# Nanobody edits against a CARDB domain-containing protein

Target, a CARDB domain-containing protein: MAVKISGVNLSANTTANIGQAGSNGGTYTVHILNRGTSSAFVQLGVGDSSATFDTSQKLLENTSVGVNESISFSPVVAGGSDYVIGRSTVANVNMVMMGHDE

Starting nanobody, numbered sequentially along the chain: QVQLVESGGGLVQAGGSLRLSCAASGLIFDIFLSGWFRQAPGKEREFVAAIIFGGIIEYADSVKGRFTISRDNSKNTQYLQMNSLKPEDTAVYYCAALGLSGENPDELDLYWGQGTQVTVSS

Folding the sequences together gives this model.
Amino acid sequence: MAVKISGVNLSANTTANIGQAGSNGGTYTVHILNRGTSSAFVQLGVGDSSATFDTSQKLLENTSVGVNESISFSPVVAGGSDYVIGRSTVANVNMVMMGHDE
Amino acid sequence: QVQLVESGGGLVQAGGSLRLSCAASGLIFDIFLSGWFRQAPGKEREFVAAIIFGGIIEYADSVKGRFTISRDNSKNTQYLQMNSLKPEDTAVYYCAALGLSGENPDELDLYWGQGTQVTVSS
């Protein structure tokens, strides 16, 4: 198993990759911090298309994170070469994943 | 340009202590994730300790209670205090950090130092 670390600083209402699993998949923890100026609603998902997920691929939907608050979600399990994907209603929400590729 | 420079490795007897330092330039430790990883010969690189978002601290189970990660923001330097060292702690220790890339403003890059050798003799 190889260590995997990646992250993203989200723009408002933008879906982006937090990271991509290795060719054999992996298991991760995602940490989310709202450094914006208002409460955020966040989405977290896993899918096989870059920066794209649908309702069936979401692990968090409309989850509230207050200003300067953080939450963590574990485990996030991804298949081979899947993307771990995030979205926020406000800018300056950081999402970081750390874990292991299989 | 981002640079991470480790120091403080060396040879120490079992039960001893070492303090590793990692000074950064071109990247600020405070914002995303920074930490320490290690790799023994013939083994995969493994997680040791991390500071996430400037306040969430995680340790590998094998080092809890013995190792302490810390950061001095005024010097842009992170530290790993290693106490009660065991021969099993022998490895190259790497400083790592996430930072903004200049090419894609919403993607972070993972940066690594060159590593510092820690050898614990019995």
């Amino acid at each position: 198993m190889a260590v995997k670390i990646s992250g993203v600083n989200l723009s408002a209402n933008t879906t982006a990759n937090i990271g991509q699993a290795g060719s054999n998949g992996g298991t991760y923890t995602v940490h989310i911090l709202n450094r914006g100026t208002s409460s955020a609603f966040v989405q977290l998902g896993v899918g096989d298309s870059s920066a794209t997920f649908d309702t069936s691929q979401k692990l968090l939907e409309n989850t509230s994170v207050g200003v300067n608050e953080s939450i963590s979600f574990s485990p996030v399990v991804a298949g081979g070469s899947d993307y771990v994907i995030g979205r926020s209603t406000v800018a300056n929400v950081n999402m970081v994943m750390m874990g292991h590729d299989e | 340009q981002v640079q991470l420079v480790e120091s403080g490795g060396g040879l120490v007897q079992a039960g001893g202590s070492l303090r590793l330092s990692c000074a950064a330039s071109g990247l600020i430790f405070d914002i995303f994730l920074s930490g320490w990883f290690r790799q023994a010969p013939g083994k995969e690189r493994e997680f040791v300790a991390a500071i996430i978002f400037g306040g969430i601290i995680e340790y590998a189970d094998s080092v809890k209670g013995r190792f302490t990660i810390s950061r001095d923001n005024s010097k842009n330097t992170q530290y790993l205090q290693m106490n009660s060292l065991k021969p099993e702690d022998t490895a190259v220790y790497y400083c790592a950090a996430l930072g903004l890339s200049g090419e894609n403003p919403d993607e972070l890059d993972l940066y690594w130092g060159q590593g510092t050798q820690v050898t614990v003799s019995s």

Every structure and binding outcome here was computed, and none was measured.

## CDR2 near target H31

In step 1, F53→I in the binder produced looser predicted binding than the starting design, which served as the parent. F53, in CDR2, had packed against target H31, I32, L33, N94 and V96, whereas the variant could not be placed reliably. Isoleucine is also hydrophobic, but probably could not cover this patch as a flat ring did.

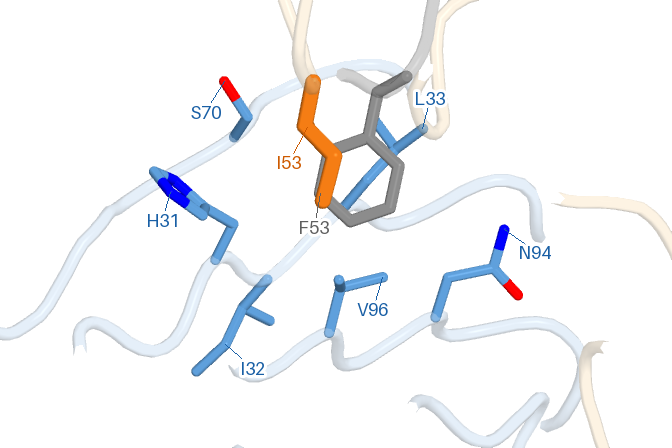
F53→I near target H31, I32, L33, N94 and V96, with the old side chain gray, the new one orange and target residues blue. These views use one predicted model apiece and draw its polar contacts as dashes; the discussion ignores those that don't recur across predictions.

Introduced into the parent in step 2, I56→Q produced a loss in predicted binding. Binder I56 had only grazed target H31 and S70, yet with polar glutamine the model found no convincing complex. So light a contact did not readily explain the loss.

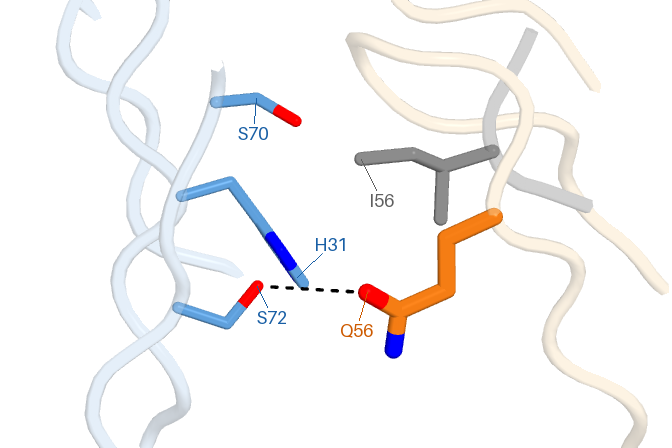
I56→Q near target H31, S70 and S72.

With I56→T in step 3, the binder's modelled hold on the target loosened, and its placement was again uncertain. Threonine retains isoleucine's branched shape but is smaller and carries a hydroxyl, so branching alone appeared insufficient beside target H31 and S70.

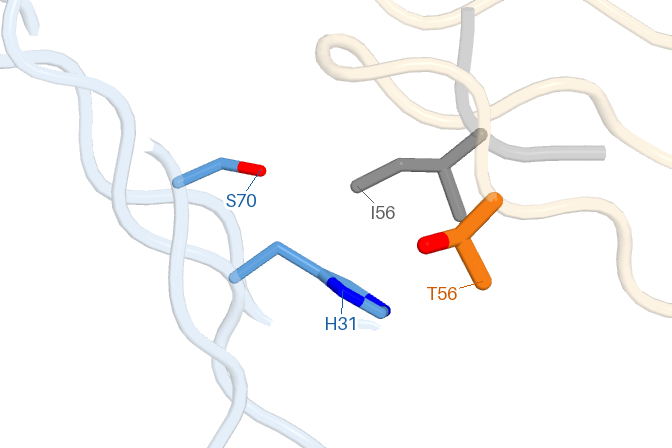
I56→T near target H31 and S70.

In step 4, F53→V gave looser predicted binding than the parent. No dependable arrangement replaced the ring's packing across target H31 to L33, N94 and V96. Valine, shorter still than isoleucine, presumably left much of that surface uncovered.

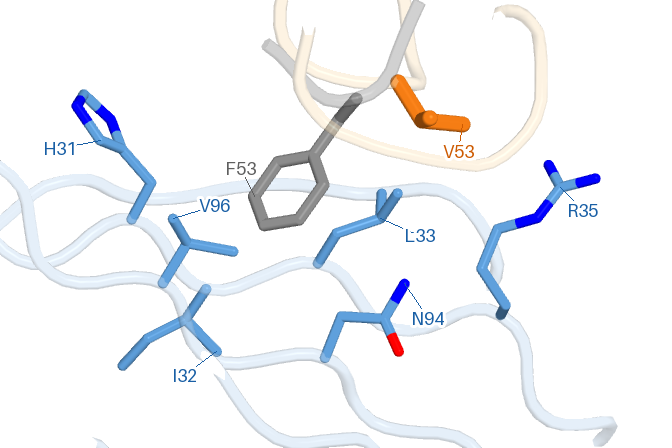
F53→V near target H31, I32, L33, N94 and V96.

Step 5 introduced I52→Q and produced a loss in computed binding. Binder I52 had rested against target H31, and the variant's position on the target was unresolved. A flexible amide may have been a poor substitute for a compact nonpolar group against the histidine ring.

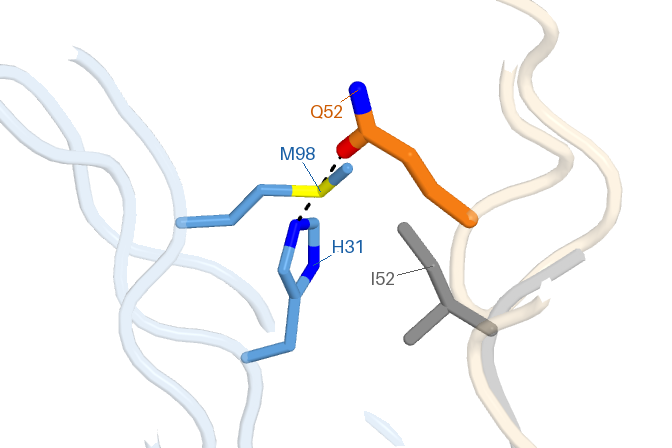
I52→Q near target H31 and M98.

## The CDR3 and CDR2 loops

With E107→G in step 6, the predicted hold loosened. Binder E107, in CDR3, had made only marginal contact with target G7, but the variant yielded no reliable complex. That contact explained little, although glycine may have made the loop too flexible.

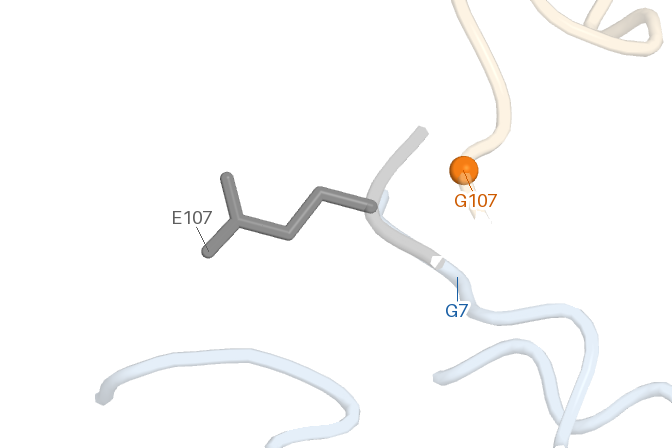
E107→G near target G7.

In step 7, F53→Y produced looser modelled binding than the parent, with no trustworthy placement. Tyrosine preserves the ring that lay against target H31, I32, L33, N94 and V96, and adds only a hydroxyl. The site therefore seemed sensitive to extra length or polarity, even in an aromatic residue.

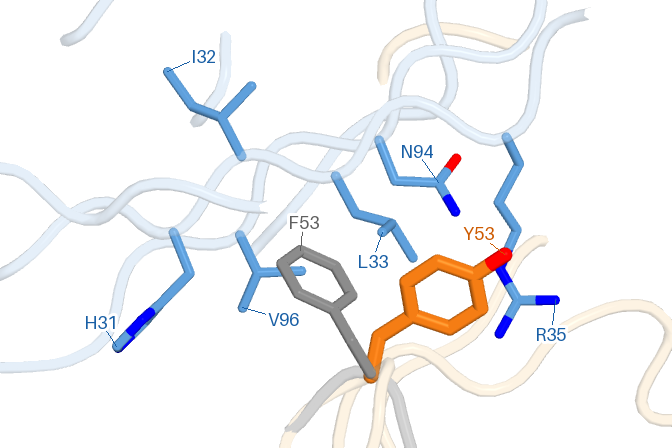
F53→Y near target H31, I32, L33, N94 and V96, with the variant laid onto the parent's pose.

Introduced in step 8, G102→P produced essentially no net change in predicted binding. Neither residue at this CDR3 position touched the target consistently. The loop apparently tolerated proline's rigidity, but the edit was not carried forward.

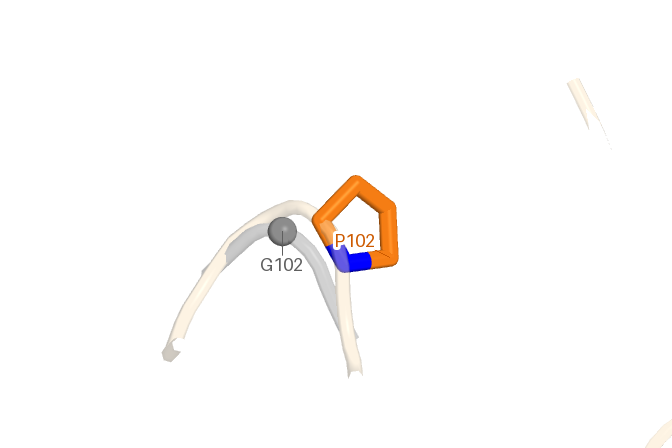
G102→P, with no target residue close enough to be drawn.

With I52→S in step 9, the computed hold loosened. The parent's packing on target H31 gave way to an uncertain complex. Small serine fared poorly, as longer glutamine had, which suggested a need for nonpolar character at binder position 52.

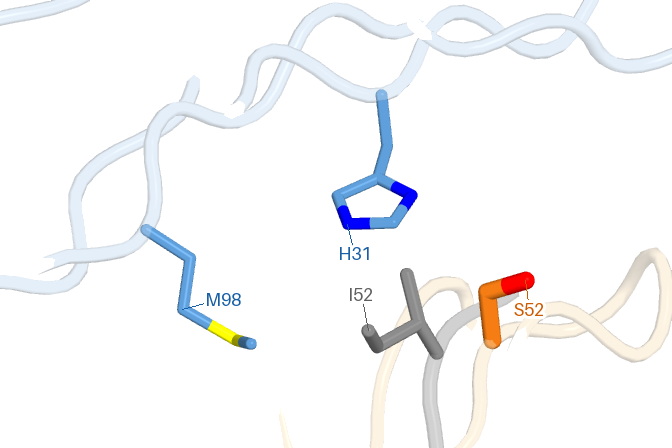
I52→S near target H31 and M98.

In step 10, I56→N gave looser predicted binding than the parent and no well-defined complex. Every polar replacement tried here had now lost ground. Binder I56 may have supplied nonpolar cover or supported the shape of CDR2, beyond its faint contact with target H31 and S70.

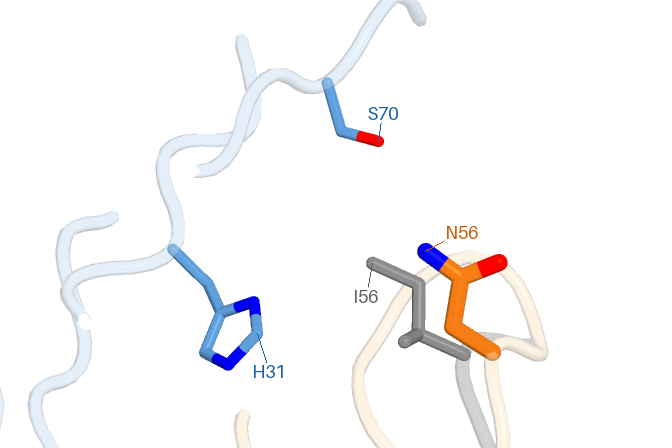
I56→N near target H31 and S70, with the variant laid onto the parent's pose.

Step 11 introduced L108→M and produced a gain in predicted binding. Binder L108, in CDR3, had formed a backbone-to-backbone hydrogen bond with target G7 and packed on G7 and V8. Methionine kept these contacts and also reached N9 and N94, probably because its unbranched chain could extend along the surface. Packing of binder E44 on target M1 and of binder A50 on target M98 dropped away. The variant became the parent.

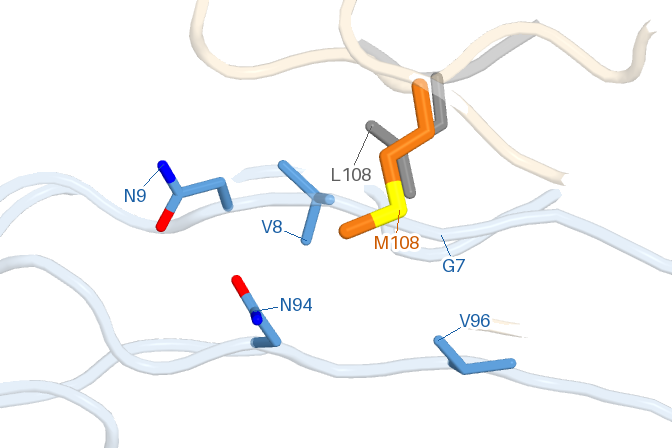
L108→M near target G7, V8, N9, N94 and V96.

With G55→R in step 12, the modelled hold tightened greatly. Binder G55, in CDR2, had made no lasting target contact, whereas arginine hydrogen-bonded to target N68, including its backbone. Its length and hydrogen-bond donors plausibly let it engage a polar site beyond glycine's reach. The backbone of binder I31 also gained a hydrogen bond to target R35, and binder E44 again packed on target M1. This variant, carrying M108 and R55, became the parent.

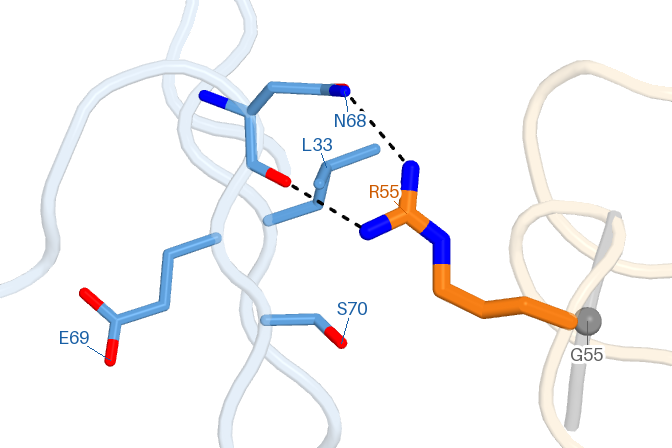
G55→R near target L33, N68, E69 and S70.

## CDR3 along target I5 to N9

In step 13, L98→T produced far looser predicted binding than the parent. Binder L98 had packed on target I5, S6 and V96, but threonine only brushed I5, probably being too short and polar for this largely hydrophobic patch. Elsewhere, binder I31 traded its hydrogen bond to target R35 for packing, and binder D106 lost a hydrogen bond to target S11.

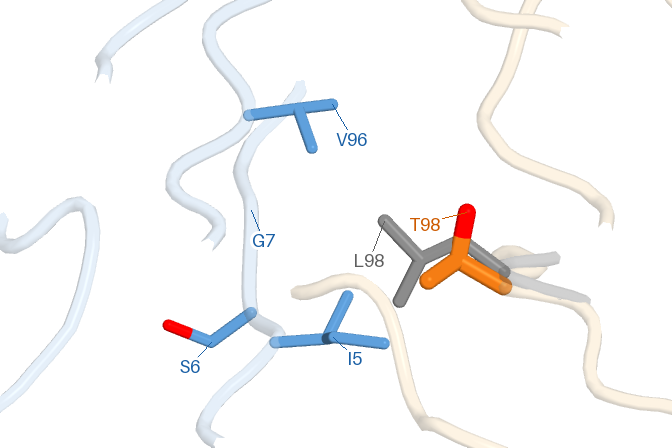
L98→T near target I5, S6, G7 and V96.

Introduced in step 14, M108→S produced a large loss in computed binding. In this parent, M108 had bonded to the backbone of target G7 and packed on G7, V8, N94 and V96. Serine kept no stable contact, and the binder shifted. Binder F32 moved onto target G7 and V8 and binder F53 reached target M95, while binder F37 and L98 left target I5 and the bond to target R35 disappeared. The long nonpolar side chain therefore seemed to help anchor the whole arrangement.

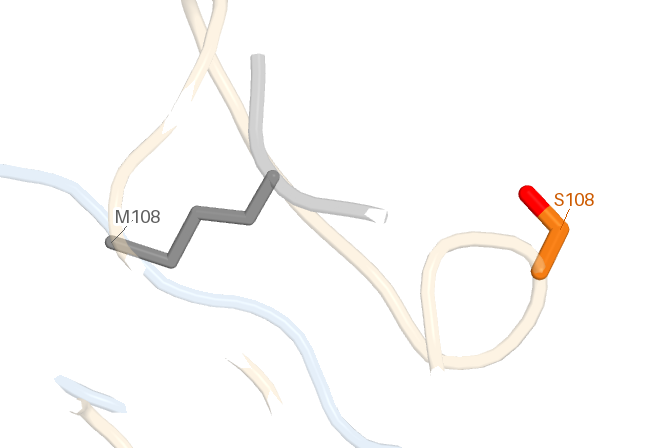
M108→S, with the parent laid onto the new pose and no target residue close enough to be drawn.

With L110→V in step 15, the predicted hold was about unchanged. Both residues packed on target I5, suggesting that a smaller hydrophobic group sufficed. Binder W112 gained contact with I5, while binder E44 lost its hydrogen bond to the backbone of target A2. The parent was retained.

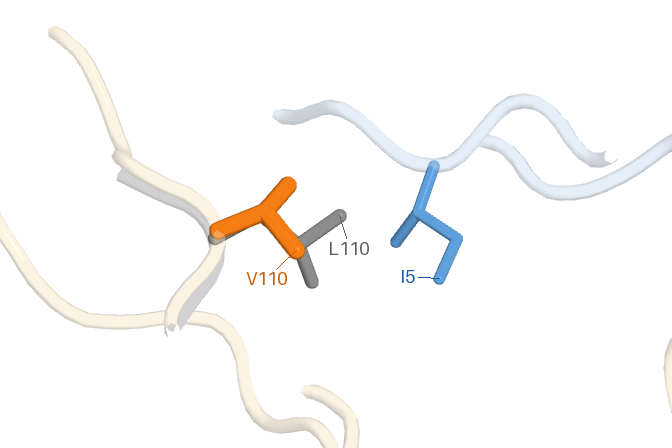
L110→V near target I5.

## Loop contacts at target H31 and G7

In step 16, F53→R gave far looser predicted binding than the parent, and the binder could not be positioned with confidence. A flexible, charged side chain probably suited neither the shape nor the partly nonpolar character of the patch formed by target H31, I32, L33, N94 and V96.

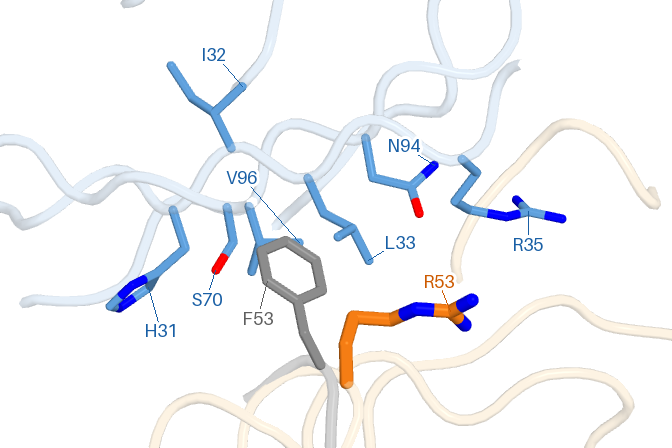
F53→R near target H31, I32, L33, N94 and V96.

Step 17 introduced I52→R and produced a large loss in modelled binding. Where isoleucine had packed on target H31, arginine gave no credible complex. The result fitted the nonpolar preference suggested by glutamine and serine, and showed that the benefit of arginine at binder position 55 did not extend across CDR2.

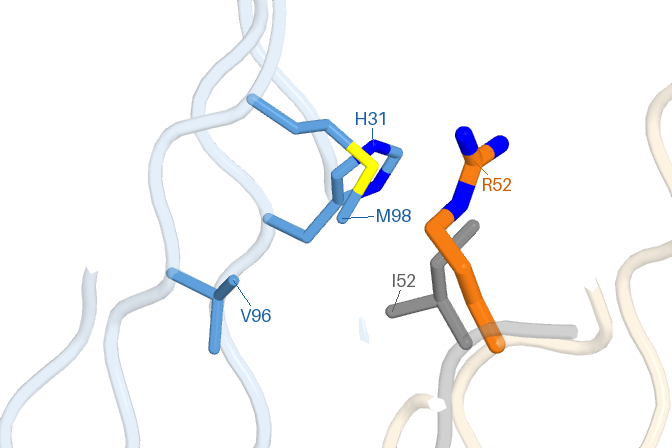
I52→R near target H31, V96 and M98.

With M108→Y in step 18, the predicted hold loosened sharply. Tyrosine packed only on target N9, giving up the backbone bond to G7 and the packing on G7, V8, N94 and V96. Binder F32 gained contact with target V96, but binder D106 lost its bond to target S11. The rigid ring probably could not lie where leucine and methionine had fitted.

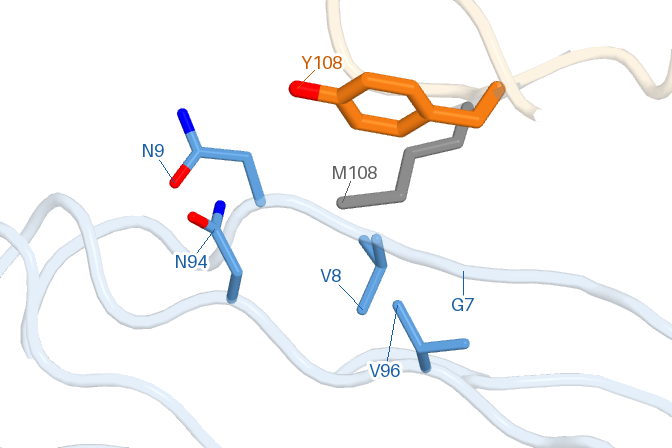
M108→Y near target G7, V8, N9, N94 and V96.

## What the predictions favor

The best design overall was the step 12 variant, G55→R + L108→M, which had a confidently modelled interface and far better predicted binding than the start.

Final sequence: QVQLVESGGGLVQAGGSLRLSCAASGLIFDIFLSGWFRQAPGKEREFVAAIIFGRIIEYADSVKGRFTISRDNSKNTQYLQMNSLKPEDTAVYYCAALGLSGENPDEMDLYWGQGTQVTVSS

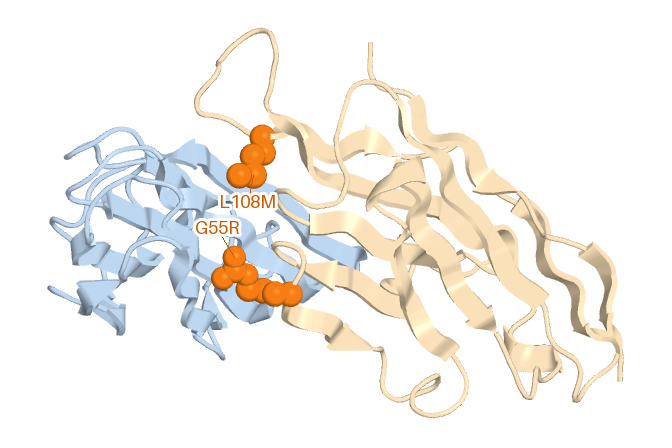
The final complex, with the target pale blue, the binder pale orange and the side chains of R55 and M108 as orange spheres.

The predictions favored nonpolar cover for the target's strands. In CDR3, binder position 108 needed an aliphatic side chain, with methionine ahead of leucine, lying over target V8, N94 and V96 while its backbone paired with G7. Binder L98 covered target I5, S6 and V96, and position 110 accepted leucine or valine against I5. In CDR2, the preferred residues were phenylalanine at 53, spanning target H31 to L33, N94 and V96, and isoleucine at 52 and 56, beside H31. Binder L33, F37, F47 and A50 added packing around target V3, I5 and M98, although these positions were not varied.

Hydrogen bonds surrounded this packing. The largest predicted gain came from binder R55 reaching target N68, and the final model also linked binder I31 to target R35, binder D106 to target N9 and S11, and binder E44 to target M1 and A2.

The predictions argued against polar or charged residues at binder positions 52 and 56, any tested replacement of F53, threonine at 98, glycine at 107, and serine or tyrosine at 108. They favored keeping closely fitted hydrophobic side chains on the strands and adding a long hydrogen-bond donor where it could reach target N68.